# Fitting a minibinder to the Activator of HSP90 ATPase

A tryptophan lies among phenylalanines and a leucine on the surface of the Activator of HSP90 ATPase from Streptomycetaceae, forming a hydrophobic patch bordered by acidic loops and a helix. A 74-residue minibinder is modelled against this site. All structures and outcomes here are computed predictions, with no binding measurements behind them.

Target sequence: MTHDGGLRLHLQRVLRAPRSVVFRALTEPRTLAKWWGPDGFTIPSVESDLRPGGSYRVAMRPPEGDLFYLVGEFVEVDPPERLSYTFRWEDPDPDDRETVVTLSLRDIGGTRAELVLSQGDFATEGRQTLHEEGWTQSLDKLEELMSSAAPA

Starting binder: SRDVREKVFEIAEFIRRNFRGPAQYIVSFLRRIAEDVLEISLTQLSENEFELVIRFRRGGEVRELRFRRRRRRR

Modelled complex:
């Protein structure tokens, strides 16, 4: 049997921006809309009560099809170094389990930040892989955003 | 192969048309990996529930993933 508690994803990036700038990109609705989601998806709205126990709701628009919603609650909000929240689809499939996302930022010389993202525990390897793909694409966009001279 | 890739796109389109919400995330995934898929099937388990099985190549390895999908009313 696979381990229910052991199905996790882990991603790491070094971003060309200070921790505080990256943390704002992880939490501010207007900035989130610029990078969150797989390629071809757009983010029509982000509602967020950024505090432990506060709720969030993100509308996601796929390249073809109707909006669907990502929802959850913040668990930890420790700027500029740590953010965690629950993560679930508003209308989940049977093998879709609520997970916890944790994002940690480590300062590198005041001008860069190491971002570590983990998420779990997924119900299936398929769900783990699917989310890893989406986050990989999202983090590529975040990396591009943070490397641009304008947004900081 | 060409035949498998066509089947991937057919299944992705079936999912796009017949499932709502986060199923669109799976559609995007299938279209991205289509060239690397070795085998794919979509099996009806009950009136409103399907199982998608994909075998595909990634990083020199063959992976097999399973997704359970529930069809919602229109």
């Amino acid at each position: 049997m696979t381990h229910d508690g052991g199905l996790r994803l882990h991603l790491q990036r070094v971003l060309r921006a200070p921790r505080s700038v990256v943390f704002r990109a992880l939490t501010e609705p207007r900035t989130l809309a610029k990078w969150w989601g797989p390629d071809g998806f757009t983010i029509p709205s982000v509602e967020s009560d950024l505090r432990p126990g506060g709720s969030y709701r993100v509308a996601m628009r796929p390249p073809e099809g109707d909006l669907f919603y990502l929802v959850g609650e913040f668990v930890e909000v420790d700027p500029p170094e740590r953010l965690s929240y629950t993560f679930r689809w508003e209308d989940p499939d049977p093998d879709d389990r609520e997970t916890v996302v944790t994002l940690s930022l480590r300062d590198i010389g005041g001008t860069r930040a190491e971002l570590v993202l983990s998420q779990g525990d997924f119900a299936t390897e398929g769900r783990q892989t699917l989310h890893e793909e989406g986050w990989t694409q999202s983090l590529d966009k975040l990396e591009e955003l943070m490397s641009s001279a304008a947004p900081a | 192969s060409r035949d498998v890739r066509e089947k991937v796109f057919e299944i992705a389109e079936f999912i796009r048309r017949n499932f709502r919400g986060p199923a669109q995330y799976i559609v995007s995934f299938l279209r991205r990996i289509a060239e690397d898929v070795l085998e794919i099937s979509l099996t009806q388990l009950s009136e409103n529930e399907f199982e998608l099985v994909i075998r595909f190549r990634r990083g020199g390895e063959v992976r097999e993933l399973r997704f359970r999908r529930r069809r919602r009313r229109r």

The binder's helix 2 lies across the patch, which includes the target's Trp89, Phe41, Phe68 and Leu130. Its strand 3 runs past the target helix at Gly126 and on to the target loop spanning Asp91 to Asp95. Each mutant adds one mutation to the best design so far and is compared with that design.

## The acidic rim and the binder's strands

R32K changes an arginine on binder helix 2 that forms salt bridges with the target's Asp39 and Glu133 and rests against Gln137. Scoring R32K suggests roughly unchanged binding in the model, so the starting design stays. Lysine keeps the Gln137 contact but makes neither bridge, and binder Arg31 loses its bridge to target Glu64. These pairs may be worth little because water competes for their charges.

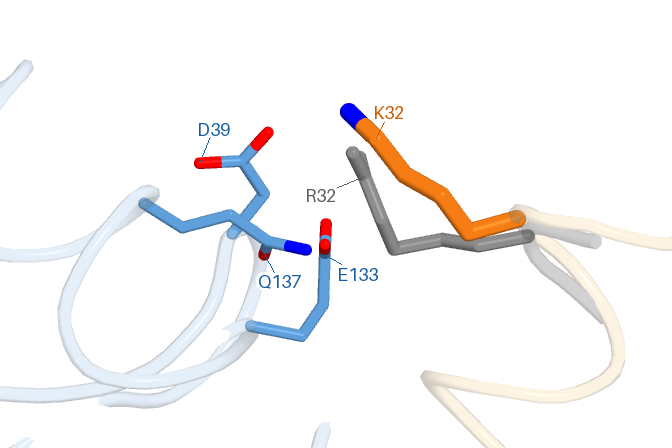
R32K beside target Asp39, Glu133 and Gln137, with the old side chain gray, the new one orange and target residues blue. These views use one predicted model apiece and draw its polar contacts as dashes; some don't hold up in repeat predictions, and the text doesn't count them.

R72K alters the binder's tail, where arginine pairs with the target's Asp91. Here's the takeaway for R72K: predicted binding holds about steady, and the mutation is not kept. Lysine lies against Asp91 and preserves the salt bridge, although binder Arg31 again parts from target Glu64. Either positive side chain seems able to serve.

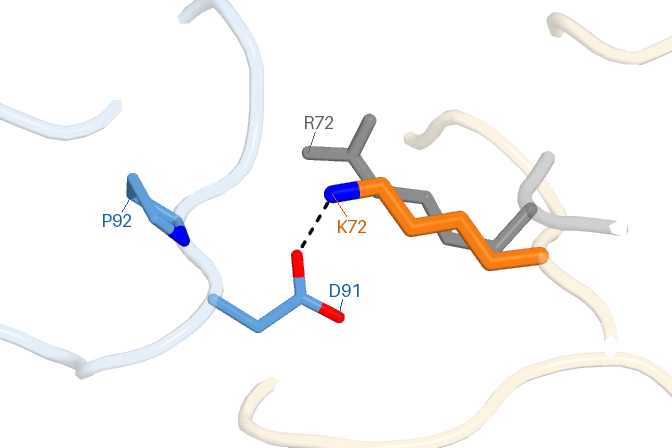
R72K near target Asp91 and Pro92.

E49Y replaces a glutamate on binder strand 2 that only grazes the target's Pro94. It appears to have little effect on modelled binding and is set aside. The tyrosine does settle against Pro94, as aromatic rings often do with proline, but the added contact brings no clear benefit.

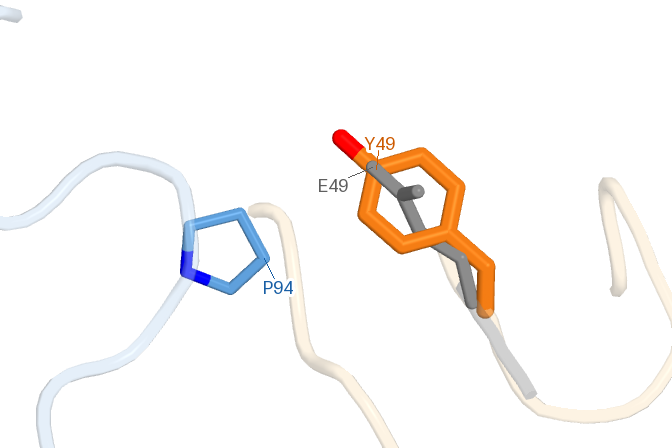
E49Y beside target Pro94.

L65P changes a leucine on binder strand 3 that lies against Glu125, Gly126 and Thr129 of the target helix. The effect on predicted binding is strongly negative, and leucine stays. The mutant cannot be placed reliably on the target, so its contacts are unknown. Proline lacks an amide hydrogen and restricts the backbone, so it probably distorts the strand as well as removing leucine's packing.

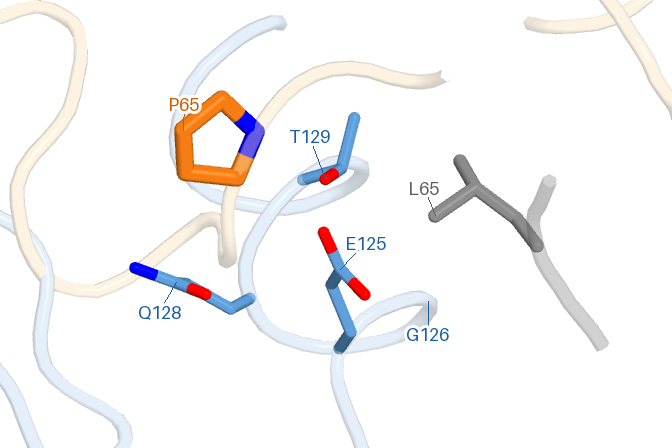
L65P laid onto the earlier design's pose, with target Glu125, Gly126, Gln128 and Thr129.

R32N puts a short, neutral amide in place of the binder arginine that reaches the target's Asp39, Glu133 and Gln137. For predicted binding, R32N is largely inconsequential, and it is not adopted. Asparagine only brushes Glu133 and Gln137. Together with R32K, this suggests that neither charge nor length matters much here.

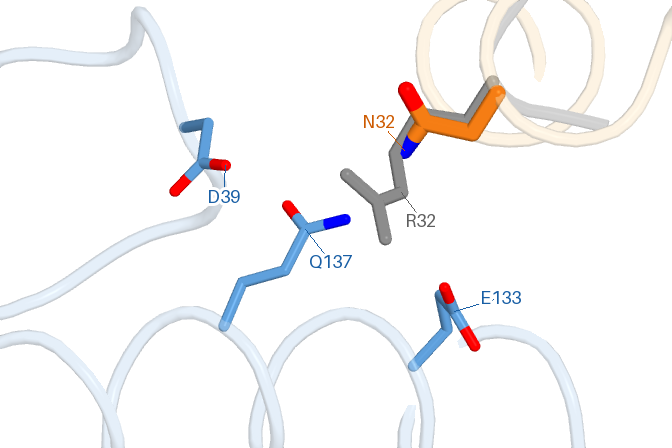
R32N with target Asp39, Glu133 and Gln137.

R70W changes an arginine on binder strand 3 that contacts the target's Pro94 and makes a backbone hydrogen bond to Asp93. Scoring R70W suggests better predicted binding, and this mutant becomes the best design so far. Tryptophan lies against both Asp93 and Pro94. The arginine forms no salt bridge here, so a broad, rigid ring plausibly covers the loop better without sacrificing a charge pair.

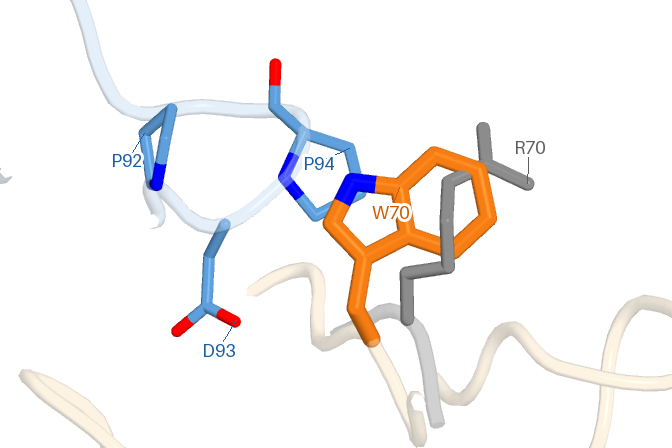
R70W beside target Pro92, Asp93 and Pro94.

## The target helix and its neighbouring loop

F29V shrinks a phenylalanine on binder helix 2 that leans on the target's Leu130 and Glu133. Here's the takeaway for F29V: predicted binding deteriorates sharply, and the mutation is dropped. Valine still touches both residues, but binder Arg63 loses a salt bridge to target Glu125, and binder Leu65 loses contact with target Glu125 and Gly126. The large ring may help seat the nearby strand against the target helix.

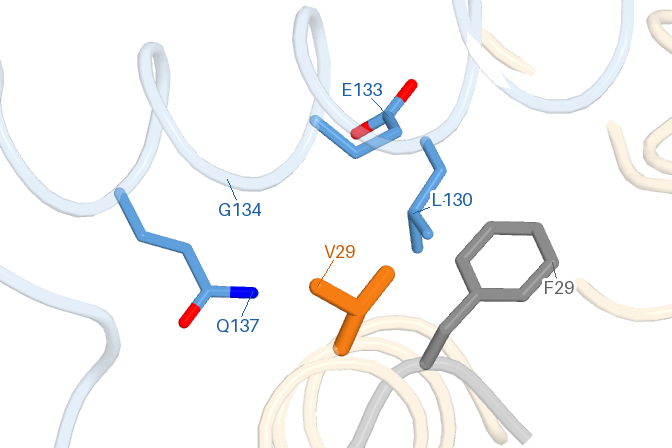
F29V with target Leu130, Glu133, Gly134 and Gln137.

F29K swaps the same ring, beside target Leu130 and Glu133, for a long, positive side chain. It appears to impair modelled binding severely, so phenylalanine remains. Lysine reaches Leu130 and even forms a salt bridge with Glu133. Since neither a small hydrophobic residue nor a complementary charge can stand in, the position probably depends on broad nonpolar packing.

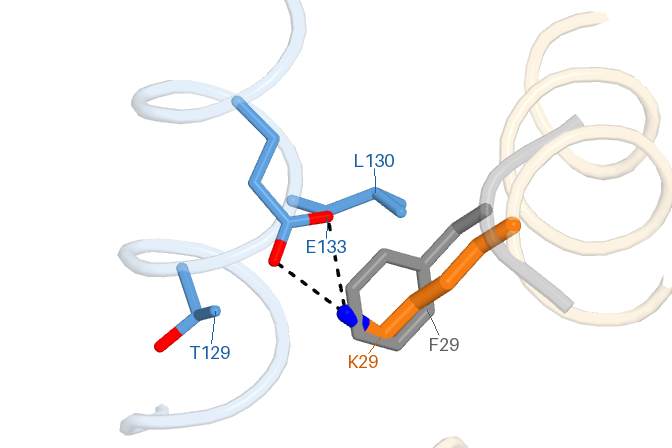
F29K with target Thr129, Leu130 and Glu133.

R68E reverses a charge on binder strand 3, where arginine rests on the target's Asp95 and makes backbone hydrogen bonds to Asp95 and Arg127. The computed effect on binding is about neutral, and arginine is retained. Glutamate keeps only a faint contact with Asp95. Binder Arg69 trades its bridge to target Asp93 for contact with Pro94 and moves clear of Arg127, while binder Arg71 engages target Asp91 and Pro92. Binder Pro22 also leaves target Phe68. These gains and losses may cancel.

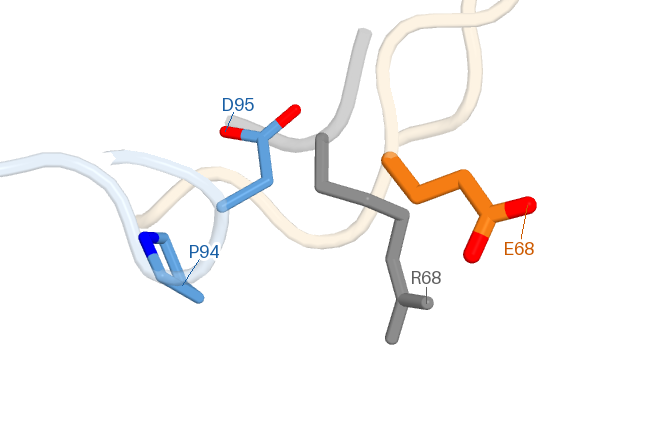
R68E near target Pro94 and Asp95.

## The aromatic patch and the Asp93 loop

Y25L changes a tyrosine on binder helix 2 that nestles among the target's Pro38, Phe41, Met60, Phe68, Trp89 and Leu130. For predicted binding, Y25L is beneficial, and it joins R70W in the best design so far. Leucine keeps all those partners except Met60. The contacts alone do not explain the gain, though leucine may fit more easily and avoids placing a hydroxyl in nonpolar surroundings.

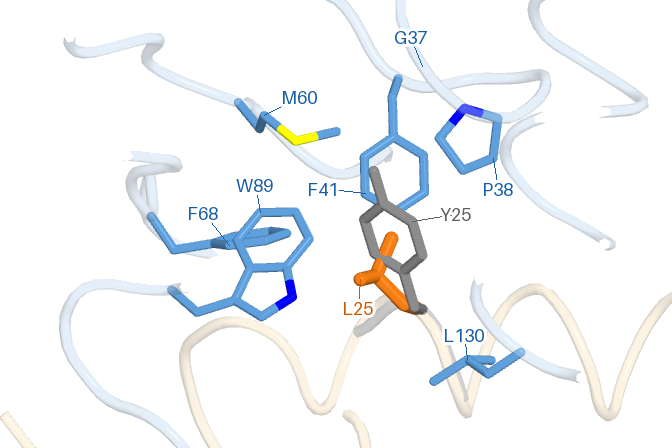
Y25L among target Pro38, Phe41, Met60, Phe68, Trp89 and Leu130.

P22R replaces a proline early in binder helix 2 that sits against the target's Phe68 and Trp89. Scoring P22R suggests poorer binding in the model, and it is discarded. Arginine touches both rings and bridges to target Asp93 and Asp96, but also approaches the positive Arg127. Binder Gln24 loses target Phe68, and binder Leu25 loses target Leu130. Repulsion and looser helix packing may outweigh the new salt bridges.

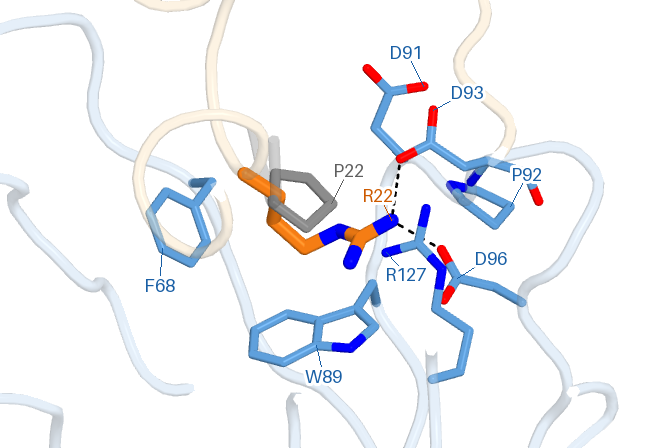
P22R with target Phe68, Trp89, Asp93, Asp96 and Arg127.

R69L removes a charge from binder strand 3, where arginine contacts and pairs with the target's Asp93 while lying close to its Arg127. Here's the takeaway for R69L: predicted binding improves, and it is carried forward with R70W and Y25L. Leucine only skims target Asp93, Pro94 and Arg127, while binder Arg68 gains contact with Pro94. Binder Arg32 and Arg72 lose their bridges to target Glu133 and Asp91, respectively. Relief of repulsion from Arg127 seems a likelier cause than leucine's own packing.

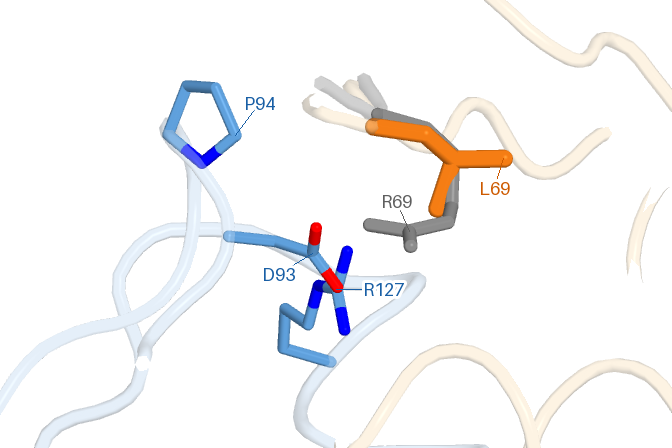
R69L near target Asp93, Pro94 and Arg127.

P22Y puts an aromatic ring in place of the binder proline that meets target Phe68 and Trp89. It appears to impair computed binding, so proline stays. Tyrosine keeps Phe68 but loses Trp89, while binder Arg72 gains a hydrogen bond to the backbone of target Asp91. Both larger replacements fare worse, suggesting that proline's compact shape or rigid backbone suits this end of the helix.

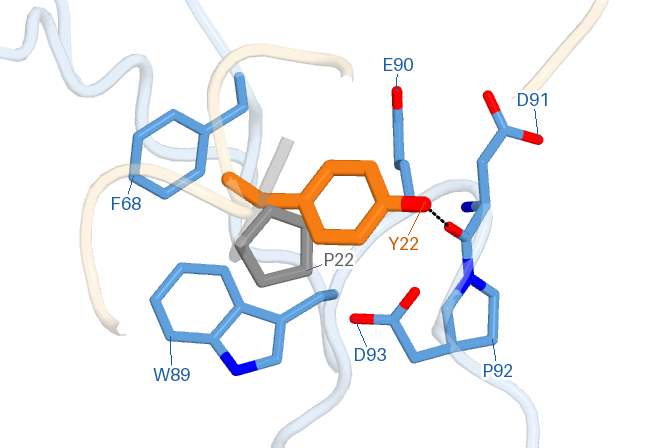
P22Y beside target Phe68, Trp89 and the stretch from Glu90 to Asp93.

## From the binder's tail across the interface

R72F changes the tail arginine, which now touches the target's Asp91 and hydrogen-bonds to the backbone of Pro92. The effect on predicted binding is close to neutral, and the mutation is left out. Phenylalanine finds no stable partner on the target. As R72K is also tolerated, this position probably contributes little.

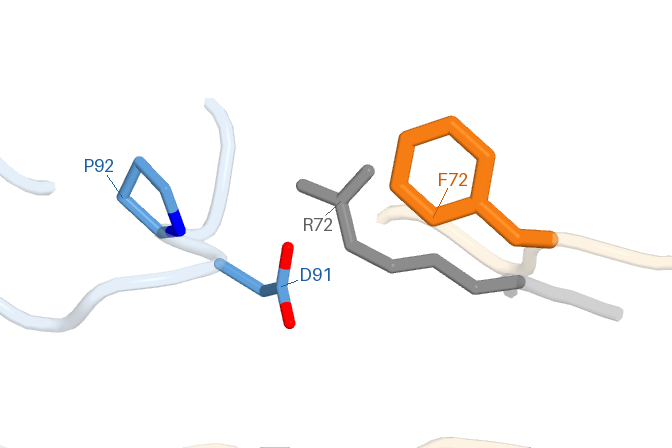
R72F near target Asp91 and Pro92.

R58Y replaces an arginine on binder strand 2 that pairs with the target's Glu133. For modelled binding, R58Y is essentially inconsequential, and it is not kept. Tyrosine makes no lasting target contact, but binder Arg32 regains its bridge to Glu133. One arginine may be covering for the other.

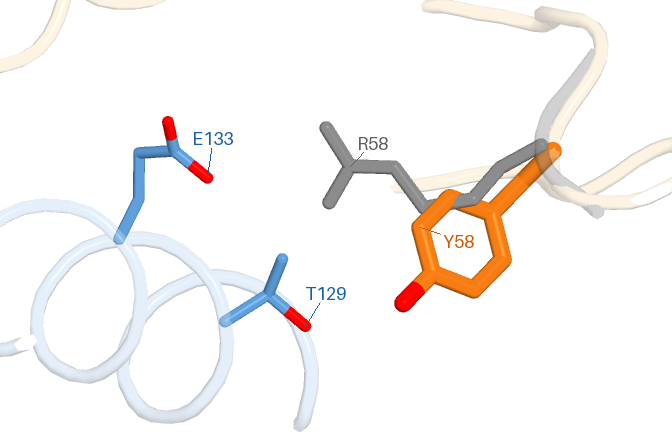
R58Y with target Thr129 and Glu133.

L25M revisits the binder leucine surrounded by target Pro38, Phe41, Phe68, Trp89 and Leu130. Scoring L25M suggests little change in predicted binding, so leucine remains. Methionine retains Phe41, Trp89 and Leu130 but misses Pro38 and Phe68. The patch seems to accept either medium-sized nonpolar side chain.

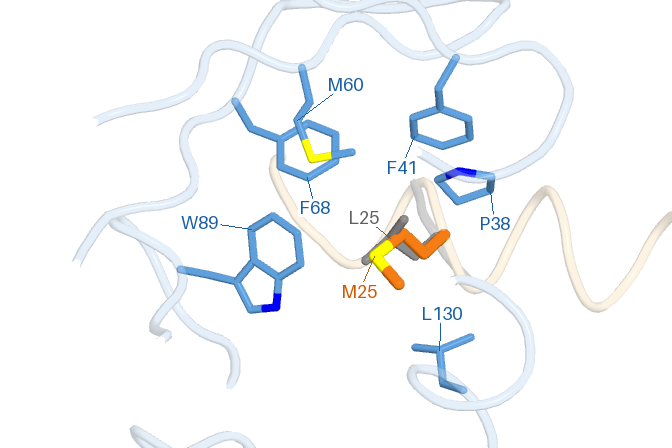
L25M among target Pro38, Phe41, Met60, Phe68, Trp89 and Leu130.

Q24E adds a negative charge to binder helix 2, where glutamine lies against the target's Pro62 and Phe68. Here's the takeaway for Q24E: computed binding holds roughly steady, and glutamine stays. Glutamate keeps both contacts and adds target Phe41, while binder Pro22 loses target Phe68 and binder Arg72 lets go of target Asp91 and Pro92. The shared shape of the two side chains may matter more than their charge.

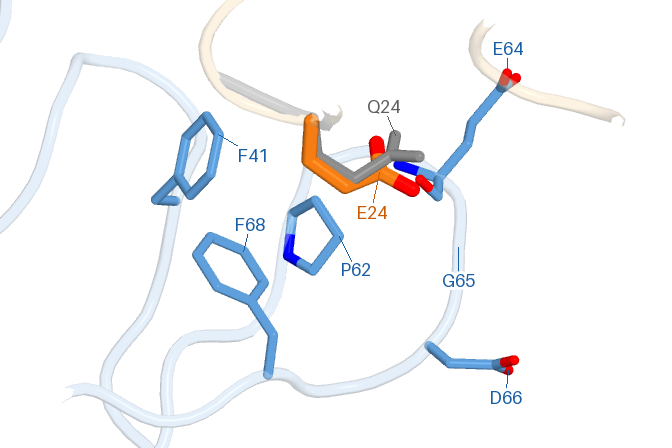
Q24E with target Phe41, Pro62, Glu64, Asp66 and Phe68.

E64D shortens the binder's own Glu64, a strand 3 residue in only glancing contact with target Glu125. It appears to have almost no effect on predicted binding and is not adopted. Aspartate is just as marginal to the interface, which probably explains the tolerance. Binder Arg32 recovers its bridge to target Glu133, without evident benefit.

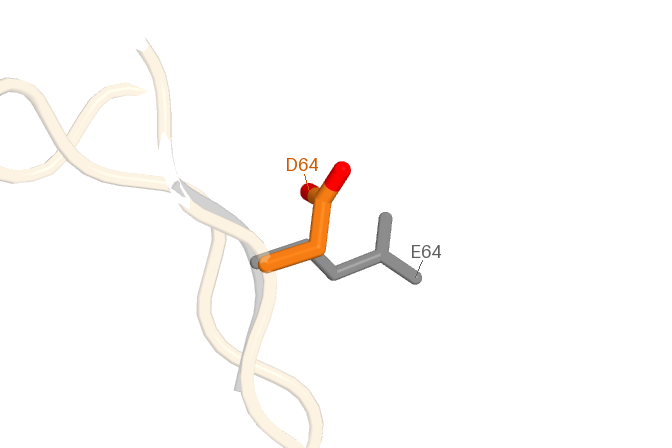
E64D on the binder, with no target residue near enough to be drawn.

## What this surface asks of a binder

The best design overall carries Y25L, R69L and R70W. It is predicted to bind far better than the starting design, and its interface is modelled with confidence.

Final binder: SRDVREKVFEIAEFIRRNFRGPAQLIVSFLRRIAEDVLEISLTQLSENEFELVIRFRRGGEVRELRFRLWRRRR

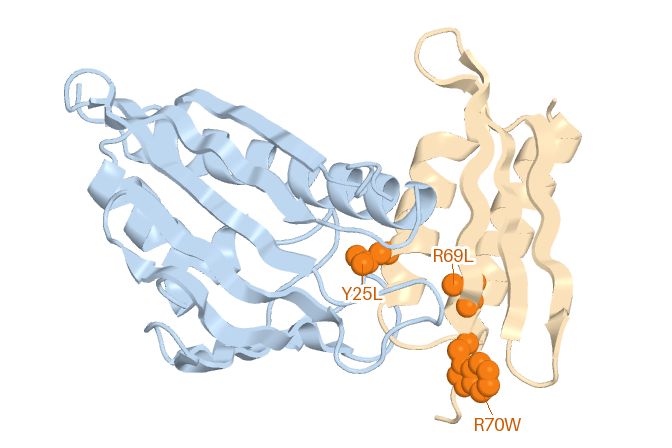
The whole final complex, with the target pale blue, the binder pale orange and the side chains changed by Y25L, R69L and R70W as orange spheres.

The predictions favor a binder whose helix 2 presents well-sized nonpolar side chains. That means proline at position 22 against target Phe68 and Trp89, leucine or methionine at 25 in the aromatic patch, and phenylalanine at 29 over target Leu130. On strand 3, they favor keeping leucine at 65 against the target helix, placing uncharged leucine at 69 near target Arg127, and covering target Pro94 with tryptophan at 70.

They disfavor proline at binder position 65, bulky replacements at 22, small or charged replacements at 29 and, probably, positive charge near target Arg127. Although the target's rim is acidic, individual salt bridges from binder positions 32, 58 and 72 look dispensable, and new ones at 22 and 29 do not make up for the nonpolar residues they replace.